# Antibody substitutions against heat shock protein 15

The target was heat shock protein 15 from a Gammaproteobacteria bacterium.

Target sequence: MRIDRWLWCARFFKSRSAAAEAVRGGHVRVNGQRVKPAHAVKIGDALRCTYAHGNERDVAIVGLPKRRGPPAEAAACYVESAESIERRRRAAEERSARTSFAPPTSGRPDKRTRRLLLKARQRGPLSEP

Starting Fv, with heavy (H:) and light (L:) chains each numbered sequentially: VH: QVQLQQSGAELVKPGASVKLSCKASGYTFTYSSMHWVKQRPGQGLEWIGEIVPLFDTTNYNQIFEGKATLTVDKSSTTAYLQLSSLTSEDSAVYYCARLSKEYLGMDYWGQGTSVTVSS VL: DIVMTQSPSSLTVTAGEKVTMTCKSSQSFDPDFPRWYFYTWYQQIPGQPPKLLIYWLSKRFSGVPDRFTGSGSGTDFTLTISSVQAEDLAVYYCQNLSRGQRTFGVGTKLELK

The predicted pose of the binder on its target:
């Protein structure tokens, strides 16, 4: 099973093309090595996915899905390290703390503040690259 | 409570096949891989392979390819190990064990099934 | 294939002694890659199935006493029992979980005098 398809089926990316771009860009490592989008993965492979701003997700492949199923089925394909989960949780709290900083003017946020709030919401709390 | 209940002891002749069962309860069977482990009398643990019930994906120890076949029945939450072309080297206790996604370790084991291949 | 070399094959000690057993992998690990999915330790009391003892290299499973410590670096992995108790009589197995191979060490038998 190709890594780009696996990443899409496991819901690491919203599209297969986004997964392929991330692999080509060197944002996905398999067993510590940079790979091509067509690289075949197997059960027991270790993945590191690097998101924007240096956030990382470390997982072990424990299933090879046949389709992009619901989130619970996607989550059954891998095990994420406790360190990786905690690192992502802490980064999300830091973003939320910065986003909740009150602007100098009450009531209506300015254009820049609205863009920052929109970006924080678009990234999601846990899993979007 | 997680429980893995294995089938009873088997006495079989050389050249035959045997199918061992492992009935799982107390957790979501489809989301965790089931592993099989061989232990000969007085010897260590030998990993046979694993199956993920949700995807029917298998991963075998290379030395058991052609010897062992792993299957599941999702409706009965039962995993199976089939051993073919039995020899005296296949006489052992066979364990099923669940891989915990939380720990990435085999946190629950069946009681074991003894297989004796009589010469 | 990954070979797990476990030593010693047996240990005979008195209660209260500190014991150390090791497991060596035939393949080195990337130091920048997470180690947690490489190493587990199991305890097998005679006549029983194995029990999970240590996971993610160094984390104790629920109910495992503090006297059990897992550690390691590179290809060397160590289980230490700081003060052996009578109930610790067992065979101890390491397992490497990397790269689709779930290889066990041959075991270390712990006996009390």
């Amino acid at each position: 099973m190709r890594i780009d398809r696996w990443l899409w089926c496991a819901r690491f990316f919203k599209s297969r093309s986004a997964a392929a771009e991330a692999v080509r860009g060197g944002h996905v490592r398999v067993n510590g090595q940079r790979v091509k989008p067509a690289h075949a993965v197997k059960i027991g492979d270790a993945l590191r996915c690097t998101y924007a701003h240096g956030n990382e997700r470390d997982v072990a492949i424990v299933g090879l899905p046949k389709r992009r199923g619901p989130p619970a089925e996607a989550a059954a394909c891998y095990v994420e390290s406790a360190e990786s989960i905690e690192r992502r949780r802490r980064a999300a709290e830091e973003r939320s703390a910065r986003t909740s900083f009150a602007p100098p003017t009450s009531g209506r946020p300015d254009k820049r503040t609205r863009r920052l709030l929109l970006k924080a919401r678009q990234r999601g709390p846990l899993s979007e690259p | 409570q997680v429980q893995l209940q294995q089938s009873g002891a088997e006495l079989v002749k050389p050249g035959a096949s045997v199918k061992l069962s492992c009935k799982a309860s107390g957790y979501t069977f489809t989301y965790s891989s089931m592993h099989w482990v061989k232990q000969r009398p007085g010897q260590g643990l030998e990993w046979i392979g694993e199956i993920v019930p949700l995807f029917d994906t298998t991963n075998y120890n290379q030395i058991f390819e052609g010897k062992a076949t792993l299957t599941v029945d999702k409706s009965s939450t039962t995993a199976y190990l089939q051993l073919s072309s039995l020899t005296s080297e296949d006489s052992a206790v066979y364990y099923c064990a669940r891989l915990s996604k939380e720990y990435l370790g085999m946190d629950y084991w069946g009681q074991g099934t003894s297989v004796t291949v009589s010469s | 294939d990954i070979v797990m070399t476990q030593s010693p094959s047996s240990l005979t000690v008195t209660a209260g002694e500190k014991v150390t057993m090791t497991c060596k992998s035939s393949q080195s690990f990337d130091p920048d890659f997470p180690r947690w999915y490489f190493y587990t330790w199991y305890q097998q009391i005679p006549g029983q199935p194995p029990k999970l003892l240590i996971y993610w290299l160094s984390k104790r499973f629920s109910g495992v006493p503090d006297r059990f410590t897992g550690s390691g670096s590179g290809t060397d992995f160590t289980l230490t029992i700081s003060s052996v108790q009578a109930e610790d009589l067992a065979v101890y197995y390491c397992q490497n979980l990397s790269r689709g191979q779930r290889t066990f060490g041959v075991g270390t038998k712990l006996e009390l005098k």

All structures and binding effects described here were inferred by computation, not observed in experiments.

## Round 1: H:V52I/L:Y37Q

H:Val52 in CDR-H2 grazed target Val62 and Gly63, while L:Tyr37 in CDR-L1 packed against target Ala46. The pair was computed to be unfavorable, so the starting design remained the current lead. No reliable pose emerged, leaving it unclear whether the larger aliphatic group or the lost ring was responsible.

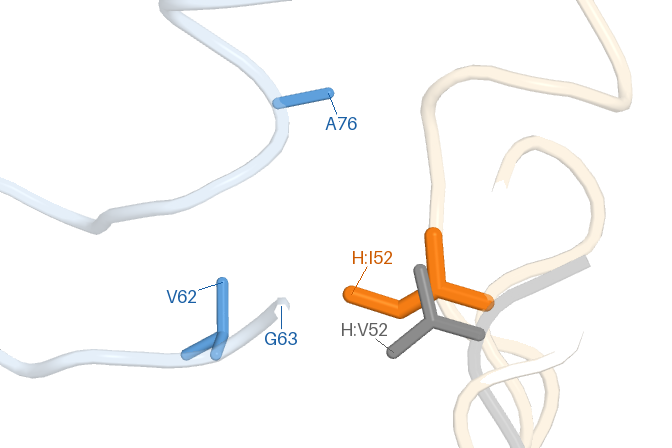
H:V52I beside target Val62, Gly63 and Ala76, with the old side chain gray, the new one orange and target residues blue. The close-ups each come from a single predicted structure, whose polar contacts are dashed; only those that persist from model to model count as bonds in the text.

## Round 2: L:D32G/L:G100S

L:Asp32 hydrogen-bonded through its backbone to target Arg48, and L:Gly100 in CDR-L3 made a backbone-to-backbone bond with target Ile43. The result was computed to be neutral and was not kept. Serine preserved the Ile43 bond, but glycine only brushed Arg48. L:Pro31 gained packing on target Asn31 and Ala46, while H:Lys101 lost its bond to target Ala75, so gains and losses may have cancelled.

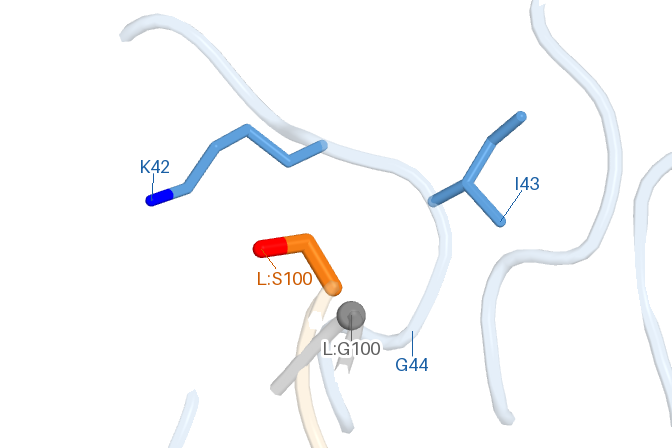
L:G100S with target Lys42, Ile43 and Gly44.

## Round 3: H:L54Y/H:F55L

H:Leu54 rested on target Glu73, and H:Phe55 lay across target Gly63, Leu64, Pro65, Ala76 and Cys77. This variant was expected to be a much weaker binder and could not be placed with confidence. Leucine may have covered that largely nonpolar patch poorly, though the tyrosine could also have contributed.

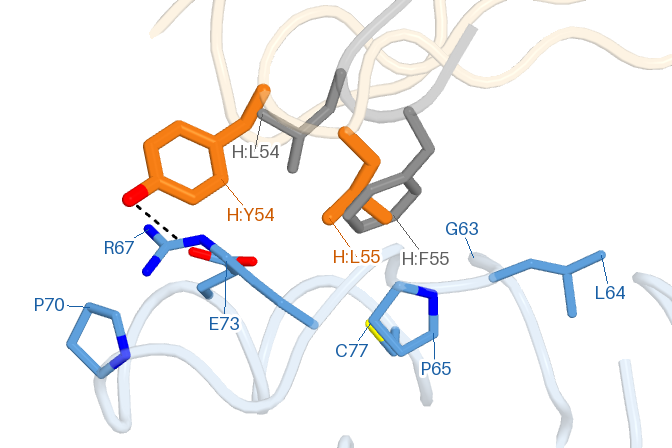
H:L54Y/H:F55L near target Gly63, Leu64, Pro65, Glu73 and Cys77.

## Round 4: H:V52M/H:L54N

H:Val52 sat at the edge of target Val62 and Gly63, and H:Leu54 against target Glu73. Replacing both was computed to be unfavorable. The binding geometry was uncertain. Asparagine offers less nonpolar surface than leucine, but its effect could not be separated from methionine's.

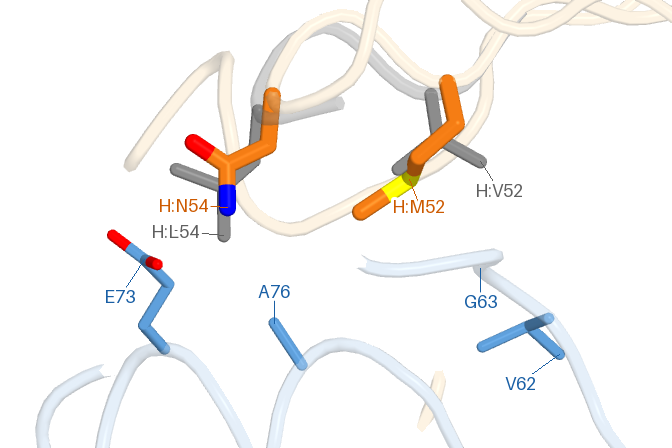
H:V52M/H:L54N with target Val62, Gly63, Glu73 and Ala76.

## Round 5: L:P34A

L:Pro34 packed against target Asp58. The alanine variant was expected to bind about as well as the current lead, which stayed in place. Alanine made only glancing contact with target Ala46, suggesting that neither the proline ring nor its Asp58 contact was essential.

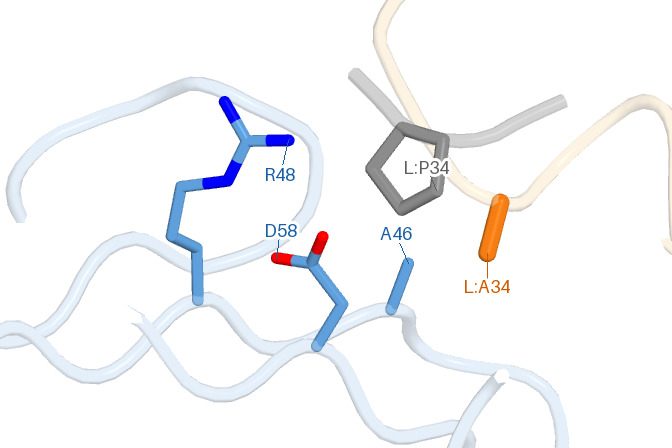
L:P34A near target Ala46, Arg48 and Asp58.

## Round 6: H:Y31L/L:D32Q

H:Tyr31 in CDR-H1 covered target Ala72 and Ala76, and the L:Asp32 backbone bonded to target Arg48. A weaker binder was expected from this combination, which had no dependable pose. Small helical alanines leave a surface that a flat ring can cover, so losing tyrosine was a plausible but unisolated cause.

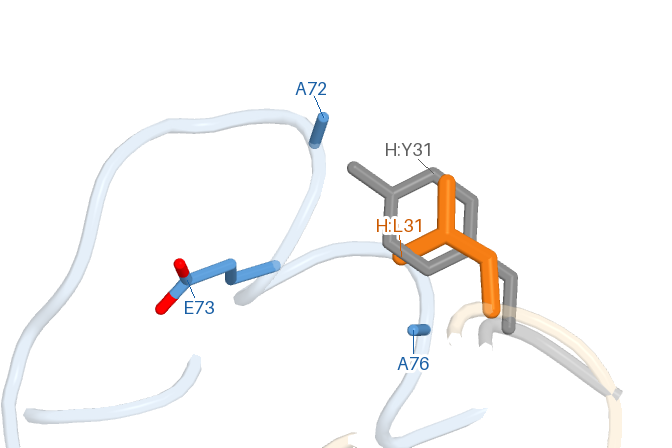
H:Y31L beside target Ala72, Glu73 and Ala76.

## Round 7: H:K101W/L:W36S

H:Lys101 in CDR-H3 hydrogen-bonded to the backbone of target Ala75 and Tyr78 and packed on target Val79. L:Trp36 touched target Val59 and Ser81. Together the substitutions were computed to be strongly unfavorable, and no convincing complex formed. Lysine's slender chain can deliver an amine to several backbone carbonyls, which a rigid indole probably could not imitate, although serine's share was unknown.

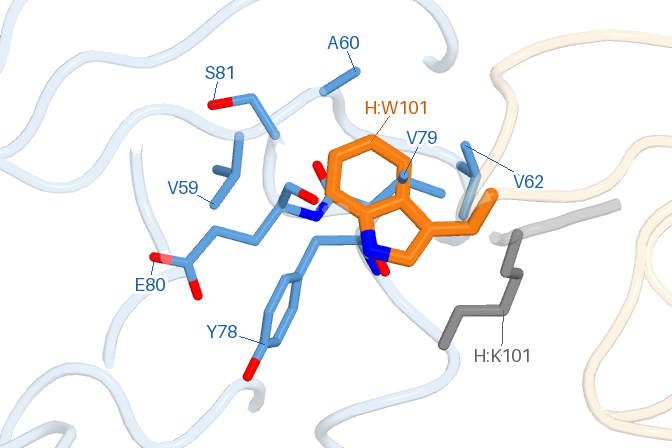
H:K101W, laid onto the earlier design's pose, with target Val62, Tyr78 and Val79.

## Round 8: H:Y31A/H:F55Y

H:Tyr31 lay on target Ala72 and Ala76, beside H:Phe55 on the patch around target Leu64, Pro65 and Cys77. The design was expected to be a far weaker binder. Without a trustworthy pose, either explanation remained possible: alanine removed a ring's packing, and tyrosine added a hydroxyl that might have been costly to bury.

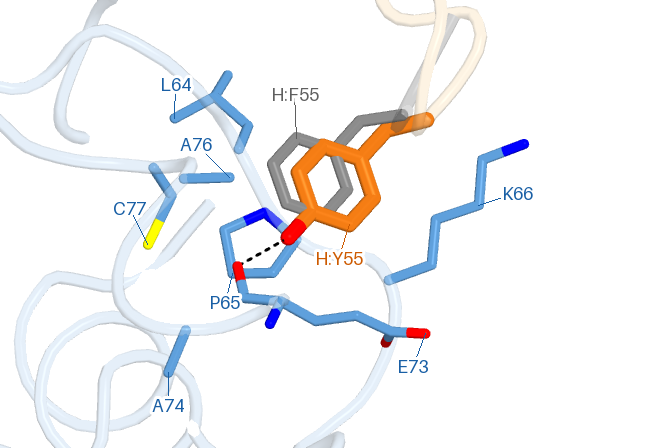
H:F55Y near target Leu64, Pro65, Ala76 and Cys77.

## Round 9: H:F55M

This time H:Phe55, which spanned target Gly63 to Pro65 plus Ala76 and Cys77, changed alone. Methionine was computed to be highly unfavorable and gave no settled pose. Hydrophobicity alone was apparently insufficient. A need for a flat, rigid, wholly nonpolar ring would fit the leucine and tyrosine variants too.

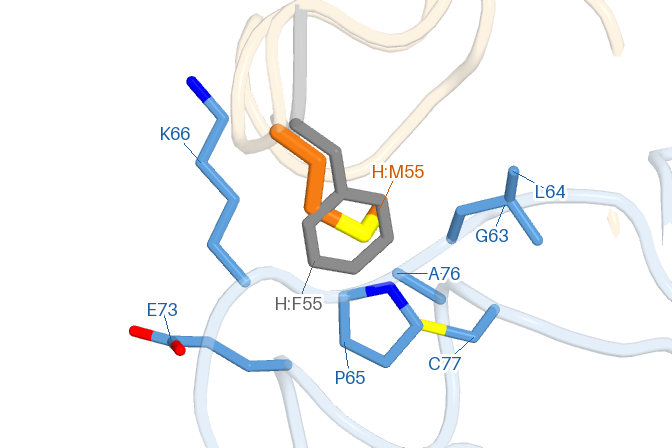
H:F55M with target Gly63, Leu64, Pro65, Ala76 and Cys77.

## Round 10: L:G100V

L:Gly100 lay close enough to target Ile43 for their backbones to hydrogen-bond. With valine there, a much weaker binder was expected. The complex could not be modelled reliably. Since serine had kept the bond, valine's branched bulk probably obstructed the approach or strained the loop.

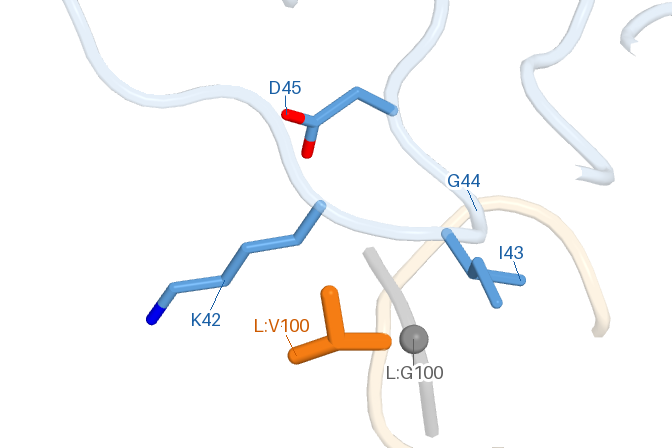
L:G100V beside target Lys42, Ile43, Gly44 and Asp45.

## Round 11: H:E50Q/L:D32L

H:Glu50 lightly touched target Ile43, while L:Asp32 made its backbone bond to target Arg48. The change was computed to be unfavorable. Glutamine skimmed Ile43 and target Val62, and leucine kept the Arg48 bond, but L:Arg99 lost its backbone bond to target Gly44. Removing two negative charges may also have hurt against this arginine-rich target.

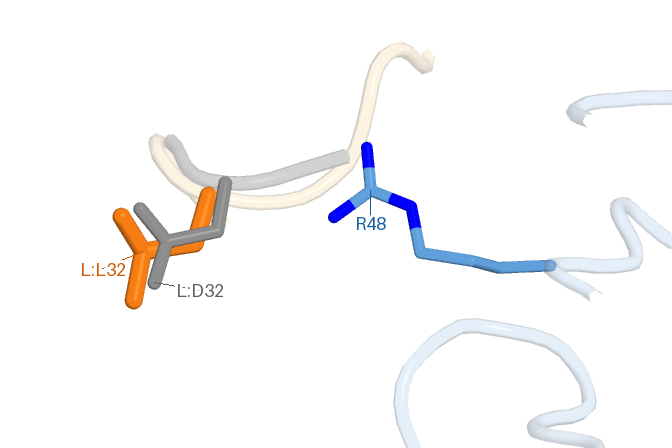
L:D32L with target Arg48.

## Round 12: H:V52Y/L:Y37K

H:Val52 had only marginal contact with target Val62 and Gly63, and L:Tyr37 packed on target Ala46. This pair was expected to give a stronger binder and became the current lead. H:Tyr52 packed on Val62, Gly63 and target Ala76, and hydrogen-bonded to the Ala76 backbone. L:Lys37 formed a salt bridge with target Glu83, while L:Trp56 left target Ala82.

Tyrosine offered reach and a polar tip that the earlier isoleucine and methionine lacked, and lysine supplied a charge absent from glutamine. Either or both could have explained the gain.

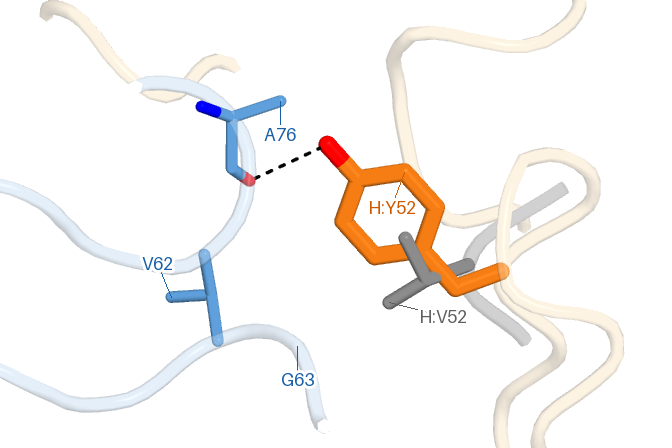
H:V52Y with target Val62, Gly63 and Ala76.

## Round 13: L:R35G

L:Arg35 in CDR-L1 sat near another positive charge, target Arg87. Glycine was computed to be favorable and was carried forward. It scarcely touched target Glu83, so the benefit probably came from relieving repulsion, perhaps helped by a more flexible loop.

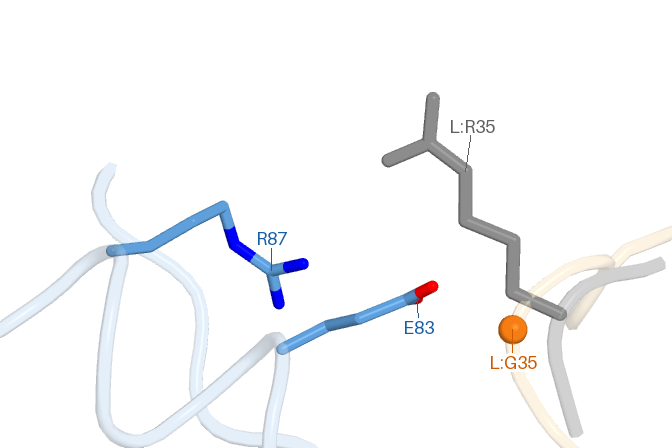
L:R35G near target Glu83 and Arg87.

## Round 14: L:D32N/L:W36F

In the current lead, L:Asp32 still bonded to target Arg48, and L:Trp36 now packed on target Ala46, Asp58, Val59 and Ala60. The substitutions were computed to be neutral and were not adopted. Asparagine retained the backbone bond, whereas phenylalanine made no lasting target contact. The tryptophan's broad packing apparently contributed little overall.

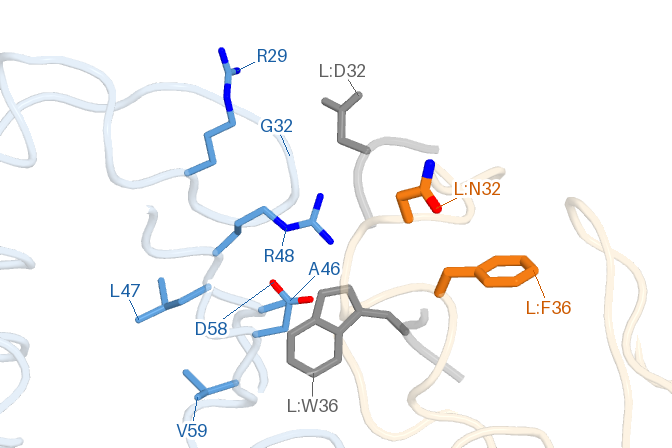
L:D32N/L:W36F with target Ala46, Arg48, Asp58 and Val59.

## Round 15: L:W36G/L:F61Y

L:Trp36 lay on target Ala46 and Asp58 to Ala60, while L:Phe61 in CDR-L2 had no persistent target contact. The variant was expected to be a stronger binder and took over as the current lead. Neither new residue steadily touched the target. L:Leu97 gained packing on target Gly44, L:Arg99 lost its backbone bond there, and H:Tyr52 stopped packing on target Ala76. These contacts did not clearly explain the gain, though removing the indole may have let CDR-L1 settle differently.

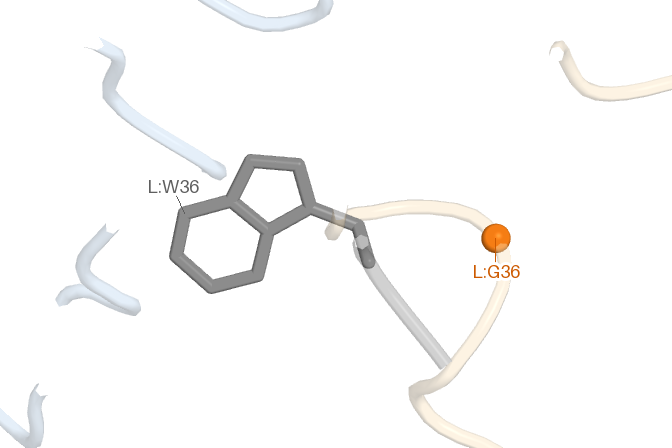
L:W36G, with the old binder laid onto the new pose and no target residue close enough to draw.

## Round 16: L:P34L/L:F38W

L:Pro34 touched target Asp58, and L:Phe38 packed on target Ala46 and Ala60. Enlarging both was computed to be unfavorable, so the current lead stood. The pose shifted, placing leucine on target Val59, Ala60, Val79 and Ser81, and tryptophan on Val79.

H:Tyr52, H:Thr57 and H:Asn59 gained packing on target Ala76, Leu64 and Ile43, respectively. However, H:Tyr52 left target Gly63, H:Leu104 left Ala60, and L:Lys59 lost its salt bridge to target Glu83. The added bulk seemed to displace a better arrangement.

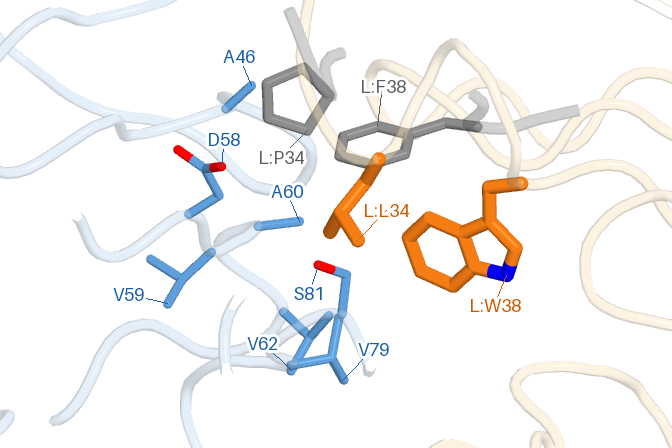
L:P34L/L:F38W near target Ala46, Asp58, Val59, Ala60, Val79 and Ser81.

## The final design and what the target wants

The best design came from round 15 and carried H:V52Y/L:R35G/L:W36G/L:Y37K/L:F61Y. It was expected to be a far stronger binder than the starting Fv, with a confidently modelled interface.

Final sequence: VH: QVQLQQSGAELVKPGASVKLSCKASGYTFTYSSMHWVKQRPGQGLEWIGEIYPLFDTTNYNQIFEGKATLTVDKSSTTAYLQLSSLTSEDSAVYYCARLSKEYLGMDYWGQGTSVTVSS VL: DIVMTQSPSSLTVTAGEKVTMTCKSSQSFDPDFPGGKFYTWYQQIPGQPPKLLIYWLSKRYSGVPDRFTGSGSGTDFTLTISSVQAEDLAVYYCQNLSRGQRTFGVGTKLELK

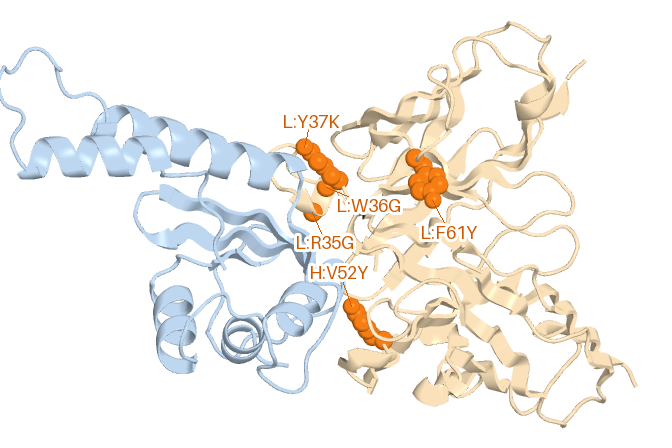
The whole final complex, with the target pale blue, the binder pale orange and side chains that differ from the start as orange spheres.

On the heavy chain, the predictions favored phenylalanine at H:55 on the nonpolar patch around target Leu64, Pro65 and Cys77. Evidence from paired substitutions also supported H:Tyr31 and H:Leu54 along the target helix, H:Tyr52 reaching the target Ala76 backbone, and H:Lys101 bonding to the backbone of target Ala75 and Tyr78.

On the light chain, they favored glycine at L:100, or possibly serine, for backbone pairing with target Ile43. L:Phe33 and L:Phe38 supplied aromatic packing around target Ala46, while L:32 met target Arg48 through its backbone. Lysine appeared to suit target Glu83, although the final salt bridge came from L:Lys59 rather than L:Lys37. Glycines at L:35 and L:36 belonged to the best design despite touching little.

The predictions argued against replacing H:Phe55, branching at L:100, positive charge near target Arg87, and enlarging L:34 and L:38 together.